# Side-chain requirements for a nanobody against a helix-turn-helix protein

The site on the helix-turn-helix domain-containing protein from Psychrobacter piechaudii posed a mixed chemical problem. A binder had to cover nonpolar side chains on the helices while also satisfying the charges, histidines and exposed backbone of the neighboring loops.

Target sequence: MPKKTPRNHKLTDHDFLQLSKTEGKARARIRLLMMHQLSQGHPIATVAENFGYNPRSVYTIRRKYWLHGITSVYDAAGRGRKSLLAEK

Starting nanobody: QVQLVESGGGLVQAGGSLRLSCAASGYTSGIFYAGWYRQAPGKERELVAGIDFARGTTYYADSVKGRFTISRDNAKNTVYLQMNSLKPEDTAVYYCAAIRRGGGSDVYWGQGTQVTVSS

A model of the two together, with the target as the first chain:
Amino acid sequence: MPKKTPRNHKLTDHDFLQLSKTEGKARARIRLLMMHQLSQGHPIATVAENFGYNPRSVYTIRRKYWLHGITSVYDAAGRGRKSLLAEK
Amino acid sequence: QVQLVESGGGLVQAGGSLRLSCAASGYTSGIFYAGWYRQAPGKERELVAGIDFARGTTYYADSVKGRFTISRDNAKNTVYLQMNSLKPEDTAVYYCAAIRRGGGSDVYWGQGTQVTVSS
């Protein structure tokens, strides 16, 4: 059976537009703007068209937000490389 | 750089309680969100509870609503998870996460604390 995605967050839980205004990383800002349009009730297909993305990619971004909340929009600190070299 | 250290995990009987703590140290100015996540063996990491610092809004997974409470002590740079009415399915490694705003925002993760609930 396919795995069910829990909906731990509502799209209205965060003010994505406000968060986007202070976000300096382009990928995170784009995800925040997509989430903002979804929170306003725009369908996935409309959001995908607006940003030039595949609808499946927009679906995946929303799914990760439902599962993991706001952390899914941002990148992890230190993305491995520096931490590995600095270990010990 | 932000270091997050979880504590308070352990072995507890079903129906019991535990309180987890997540202490932040280092460059903690600009943290605007903290949350608790858990991962059982062979499963994806899942959100348990989160708190947005600006409005104090809290979020809970459906599976823990009414049993778990997230709270924050800003003076101690610490976030807590009070876990009541524990069930064997709550058994997992519990991780703290925080998001710090800078020139761009980053997510920081702790190393985790084991919670084991015996039947």

All structures were predictions, and changes in binding were computed from those modelled interfaces rather than measured. Residues were numbered sequentially along each chain, not by an antibody scheme.

In the starting design, binder Y33, I99 and V107 covered a patch formed by target I70, T71 and Y74. The CDR3 backbone hydrogen-bonded to two target loops, and Y59 in CDR2 lay against target H9, D13 and H14. Each candidate was made from the incumbent, the best design so far, and compared with it.

## Y59L and I99N

The candidate carrying Y59L in CDR2 and I99N in CDR3 ranked far worse than the start. No reliable pose emerged. Leucine could not reproduce the tyrosine's hydrogen bond to target H14, and asparagine put a polar amide where isoleucine had met target I70, T71 and Y74. Either change could have been responsible.

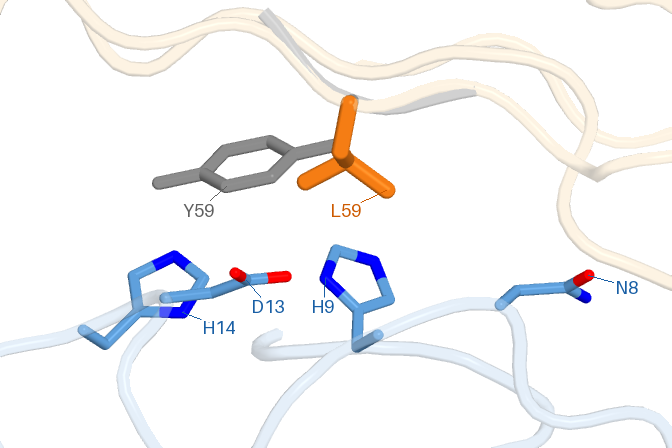
Y59L is overlaid on the earlier pose, with the old side chain gray, the new one orange, and target N8, H9, D13 and H14 blue. The close-ups each come from a single predicted structure, whose polar contacts are dashed; some don't hold up in repeat predictions, and the text doesn't count them.

## G102S

G102S in CDR3 was computed to be favorable and entered the incumbent. Neither glycine nor serine touched the target consistently. A salt bridge appeared elsewhere, between binder E44 and target R63, but local contacts did not explain the gain.

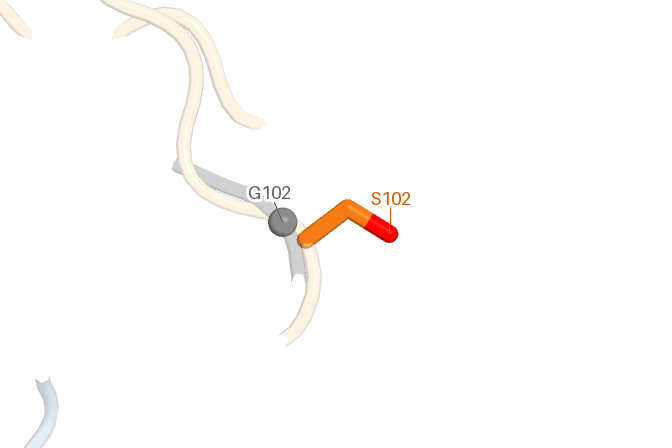
G102S is shown with no target residue close enough to draw.

## D52Y and A97T

Together, D52Y in CDR2 and A97T in CDR3 ranked better, and both were carried forward. The aspartate had lacked a steady partner, whereas the longer tyrosine reached target H14, lying against it and forming a hydrogen bond. T97 only grazed target T71. Binder F32 and Y33 lost their respective contacts with target Y74 and T71, and the E44 salt bridge disappeared. Engaging H14 may have helped, although neither mutation was tested alone.

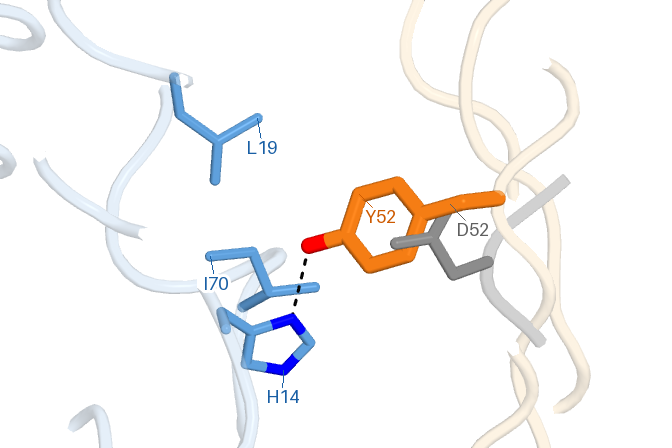
D52Y is shown beside target H14, L19 and I70.

## D106E and V107R

The CDR3 pair D106E and V107R was computed to be strongly unfavorable. Binder D106 had formed a salt bridge with target K25. V107 had rested against target T71, Y74 and D75 while pairing its backbone with those of D75 and A77. The candidate could not be placed with confidence. Glutamate preserved the charge, so the bulky, cationic arginine seemed the likelier cause, though this was not isolated.

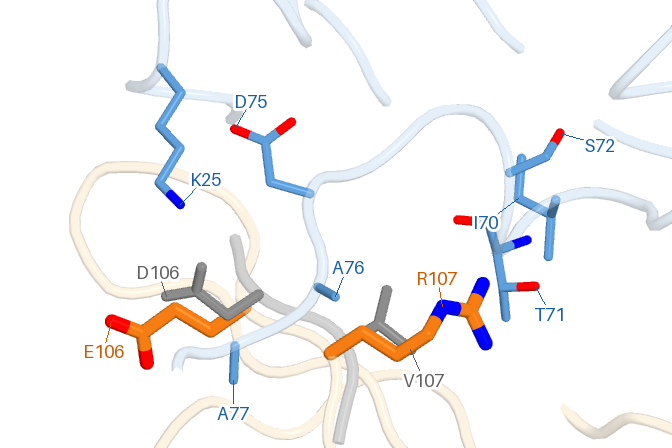
V107R and D106E are overlaid on the earlier pose near target K25, T71, D75 and A77.

## R101L and D106F

With R101L and D106F in CDR3, the design ranked far worse. Leucine still touched target T22 but lacked the arginine's hydrogen bond to it. Phenylalanine lay against target K25, D75 and A77 at the expense of the salt bridge, and binder S105 lost its backbone hydrogen bond to K25. Nonpolar contact apparently did not compensate for these polar interactions.

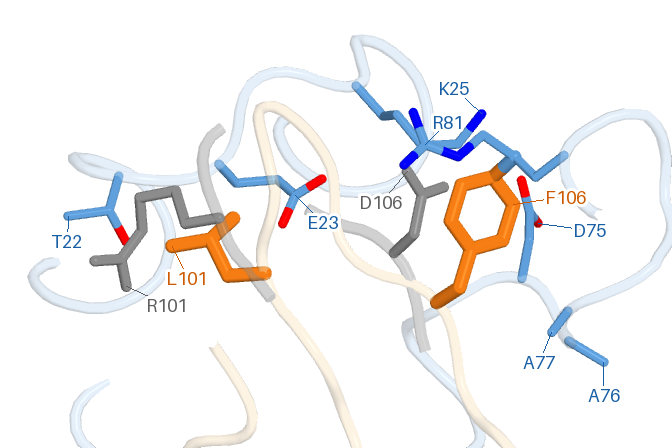
D106F and R101L appear with target T22, K25, D75 and A77.

## Y52H and G103S

Combining Y52H in CDR2 with G103S in CDR3 was computed to be unfavorable. Histidine retained both the packing and the hydrogen bond with target H14, and serine kept the backbone hydrogen bond to target G24. Binder Y59 lost contact with target D13, but otherwise the contacts offered little explanation.

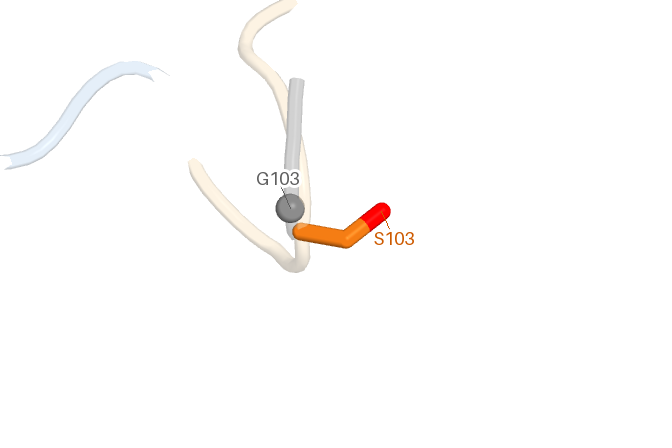
G103S is shown without target residues, none being near enough to draw.

## Y52S and Y59Q

Two CDR2 mutations, Y52S and Y59Q, ranked better and gave a new incumbent. Serine gave up the hydrogen bond to target H14 and only brushed that residue. Y59, which by then hydrogen-bonded to target H9 and the N8 backbone, gave way to a glutamine bonded to target D13. In CDR1, F32 gained contact with target L19 and Y74, and Y33 with H14. Removing two large rings may have let CDR1 settle closer.

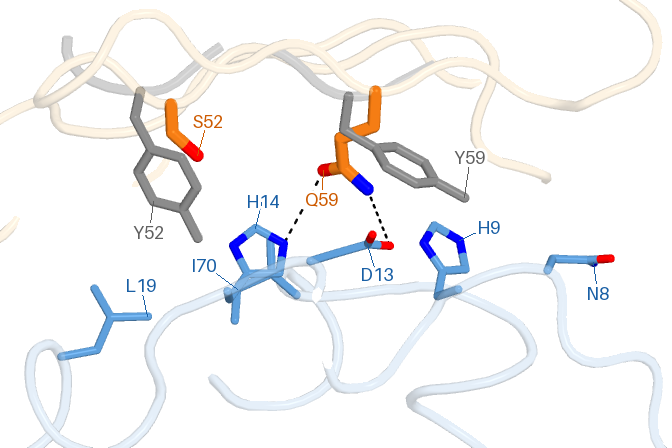
Y59Q and Y52S are shown among target N8, H9, D13, H14 and L19.

## Q59Y

The reversion Q59Y ranked worse. Tyrosine lay against target D13 and H14 and hydrogen-bonded to the D13 backbone, replacing the glutamine's bond to that residue. With S52 present, glutamine was therefore preferred, possibly because its flexible amide suited the acidic side chain better than a rigid ring did.

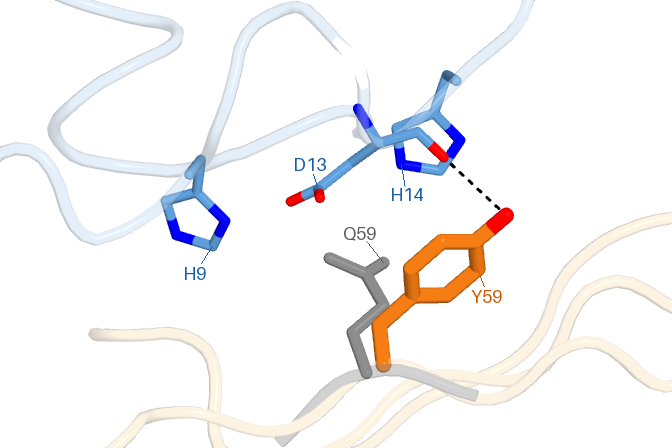
Q59Y appears beside target H9, D13 and H14.

## D106I and V107R

Pairing D106I with V107R in CDR3 was computed to be highly unfavorable, and no dependable pose was found. Isoleucine removed the charge that had paired with target K25, while arginine replaced the compact valine beside target T71 and Y74. Both were plausible liabilities.

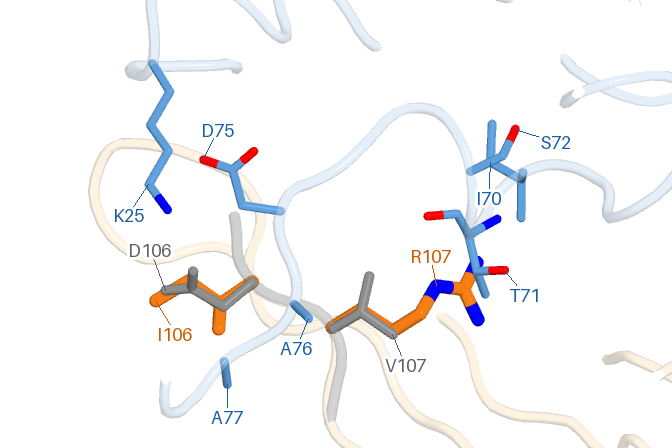
V107R and D106I are superimposed on the earlier pose near target K25, T71, D75 and A77.

## F32E and G104F

F32E in CDR1, combined with G104F in CDR3, ranked far worse. Glutamate made no lasting contact where phenylalanine had covered target L19 and Y74, consistent with a charge being ill suited to that surface. F104 pressed on target G24 and K25, which glycine had only skimmed. Binder R101 exchanged its packing against target T22 for contacts with L19 and a salt bridge to E23, suggesting a rearranged loop.

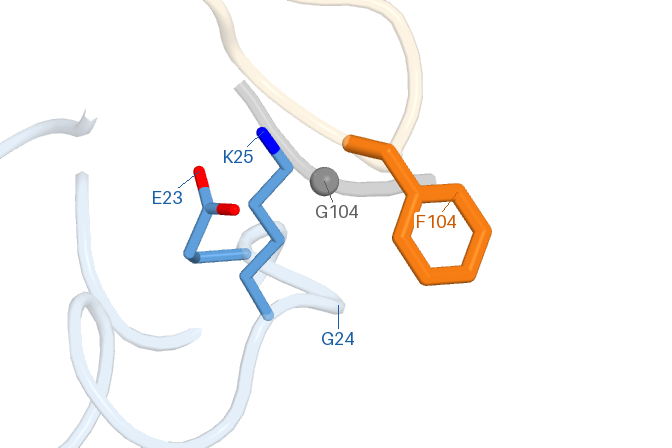
G104F is shown with target E23, G24 and K25.

## G104Y

On its own, G104Y was computed to be strongly unfavorable. The ring added contact with target G24 and K25, and nothing was lost elsewhere, so the contacts did not account for the penalty. The CDR3 loop may have needed glycine's small size or backbone freedom here.

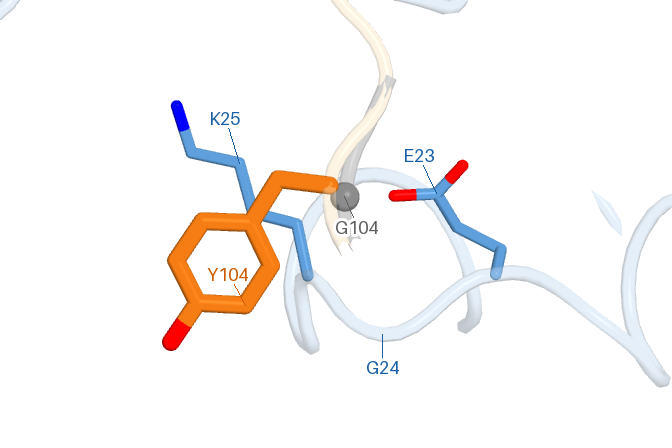
G104Y appears beside target E23, G24 and K25.

## S105K and V107R

The CDR3 candidate with S105K and V107R ranked far worse. Binder S105 had touched target Y74 and hydrogen-bonded to E23, with further bonds from its backbone to E23 and K25. No reliable pose remained, perhaps because two long cationic side chains could not fit where serine and valine had sat.

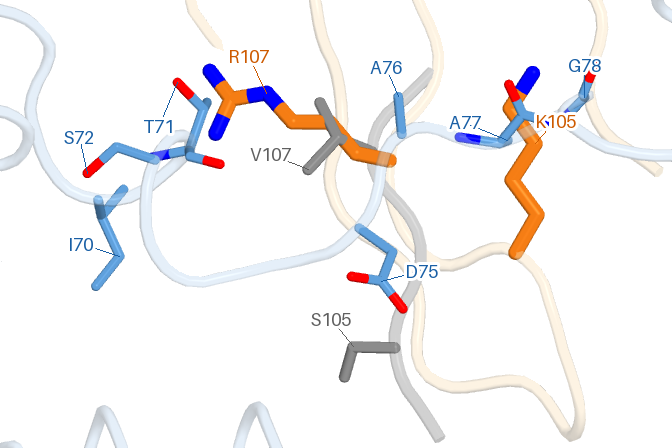
V107R and S105K are overlaid on the earlier pose near target I70, T71, D75 and A77.

## I99M

I99M in CDR3 ranked far worse than the incumbent. Methionine touched the same target residues as isoleucine: I70, T71 and Y74. However, binder F32 lost contact with Y74, and Q59 lost its hydrogen bond to target D13. Isoleucine's branched shape may have seated the binder in a way that hydrophobicity alone could not.

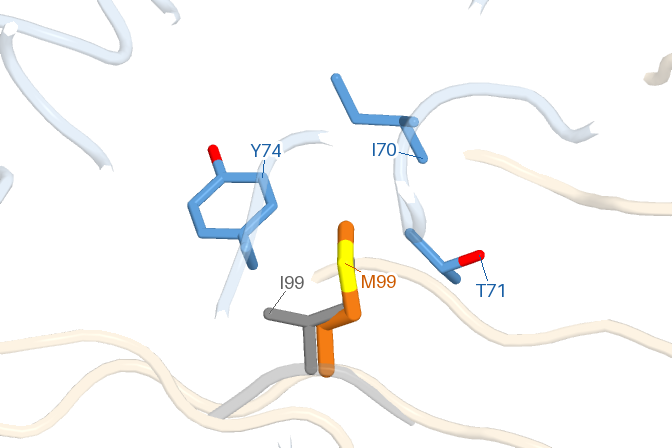
I99M is shown against target I70, T71 and Y74.

## S105R

The single CDR3 mutation S105R was computed to be highly unfavorable. Although arginine could in principle have paired with target E23, the complex had no confident arrangement. The serine's hydrogen bonds probably required a close approach that a long side chain obstructed.

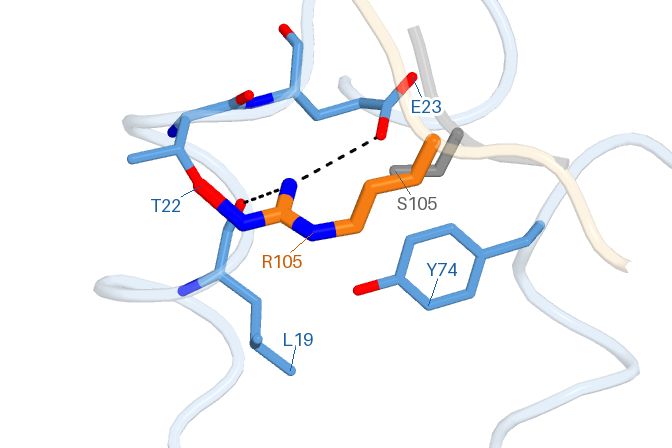
S105R appears among target L19, T22, E23 and Y74.

## F32M and G104P

Introducing F32M in CDR1 and G104P in CDR3 gave a candidate that ranked far worse and could not be reliably positioned. Methionine removed the ring that had met target L19 and Y74. Proline restricted the backbone between binder G103 and S105, both of which had hydrogen-bonded to the target. The two effects were not separated.

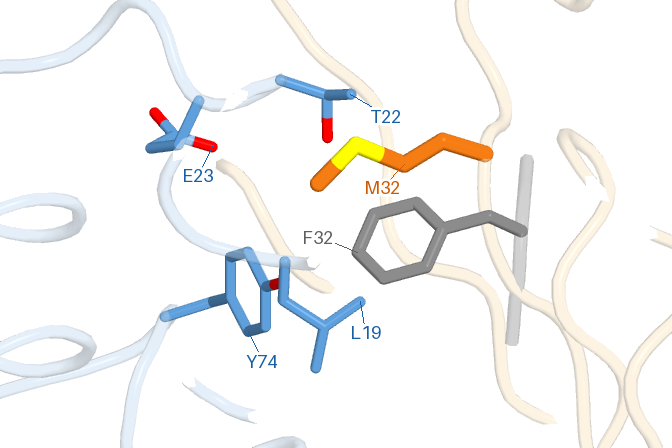
F32M is shown near target L19, T22, E23 and Y74.

## S105W

S105W in CDR3 ranked far worse, with no dependable pose. Tryptophan was uncharged yet fared like arginine, which pointed to excess size or loss of the serine hydroxyl near target E23 as the shared problem.

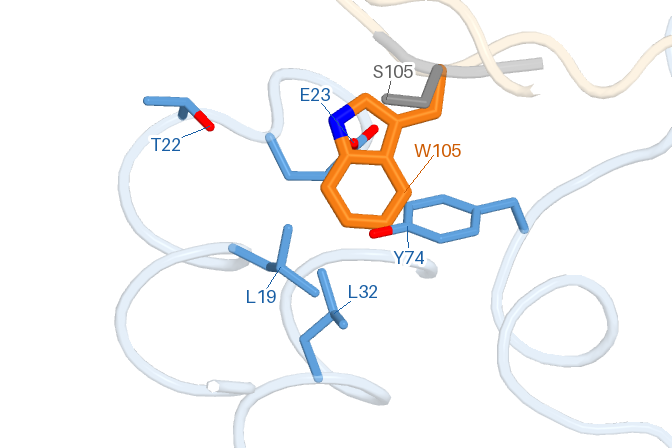
S105W is overlaid on the earlier pose beside target L19, E23, L32 and Y74.

## R101P and G104L

R101P with G104L, both in CDR3, was computed to be strongly unfavorable, and the pose was uncertain. Proline could not supply the arginine's hydrogen bond to target T22, and leucine added bulk next to target G24. Either might have distorted the loop.

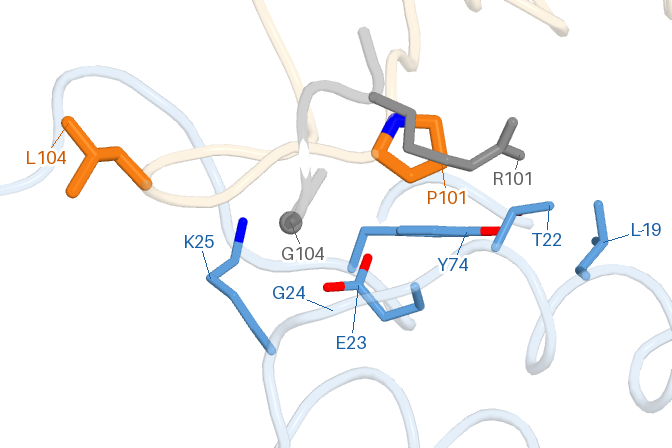
R101P and G104L appear with target T22, E23, G24 and K25.

## F32Y and T97A

The candidate combining F32Y in CDR1 with T97A in CDR3 ranked far worse. Tyrosine hydrogen-bonded to target Y74 instead of lying against L19 and Y74, while alanine, like threonine, scarcely reached target T71. Lost ring packing was the more visible explanation, but a contribution from T97A could not be excluded.

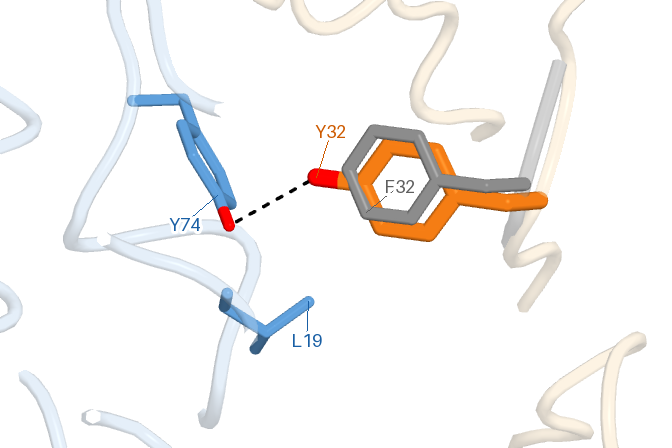
F32Y is shown with target L19 and Y74.

## The design with D52S, Y59Q, A97T and G102S

The best design overall was the incumbent established by Y52S and Y59Q. It differed from the start by D52S, Y59Q, A97T and G102S and ranked far better, with moderate confidence in its predicted interface.

Final sequence: QVQLVESGGGLVQAGGSLRLSCAASGYTSGIFYAGWYRQAPGKERELVAGISFARGTTQYADSVKGRFTISRDNAKNTVYLQMNSLKPEDTAVYYCTAIRRSGGSDVYWGQGTQVTVSS

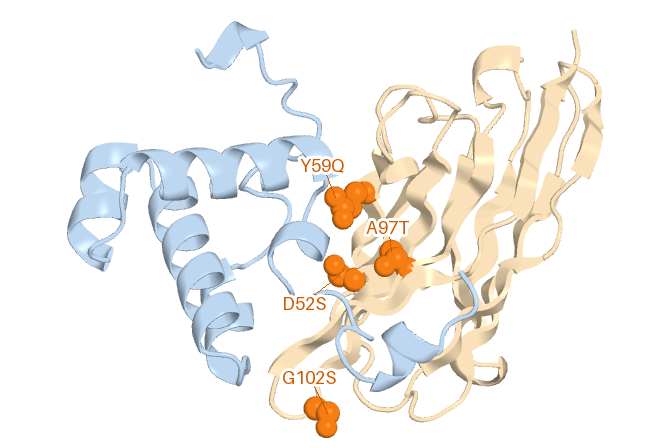
The final complex is shown with the target pale blue, the binder pale orange and the side chains that differ from the start as orange spheres.

## What the predictions favored

The predictions favored a closely fitted nonpolar center, with binder F32 against target L19 and Y74, and branched I99 and V107 around target T71 and Y74. Binder Y33, Y37, R45, L47 and Y108 added contacts but were never varied.

Along target T22 to K25, the preferred CDR3 kept R101 as a hydrogen-bond donor, glycines at 103 and 104, a small hydroxyl side chain at 105, and D106 opposite the lysine. In CDR2, a small S52 together with a Q59 amide directed at target D13 ranked best.

The clearest changes to avoid were added bulk at binder positions 104 and 105 and methionine at 99, each unfavorable alone. Replacing F32, R101, G103 or D106, or placing arginine at 107, was also disfavored, although that evidence came only from paired mutations.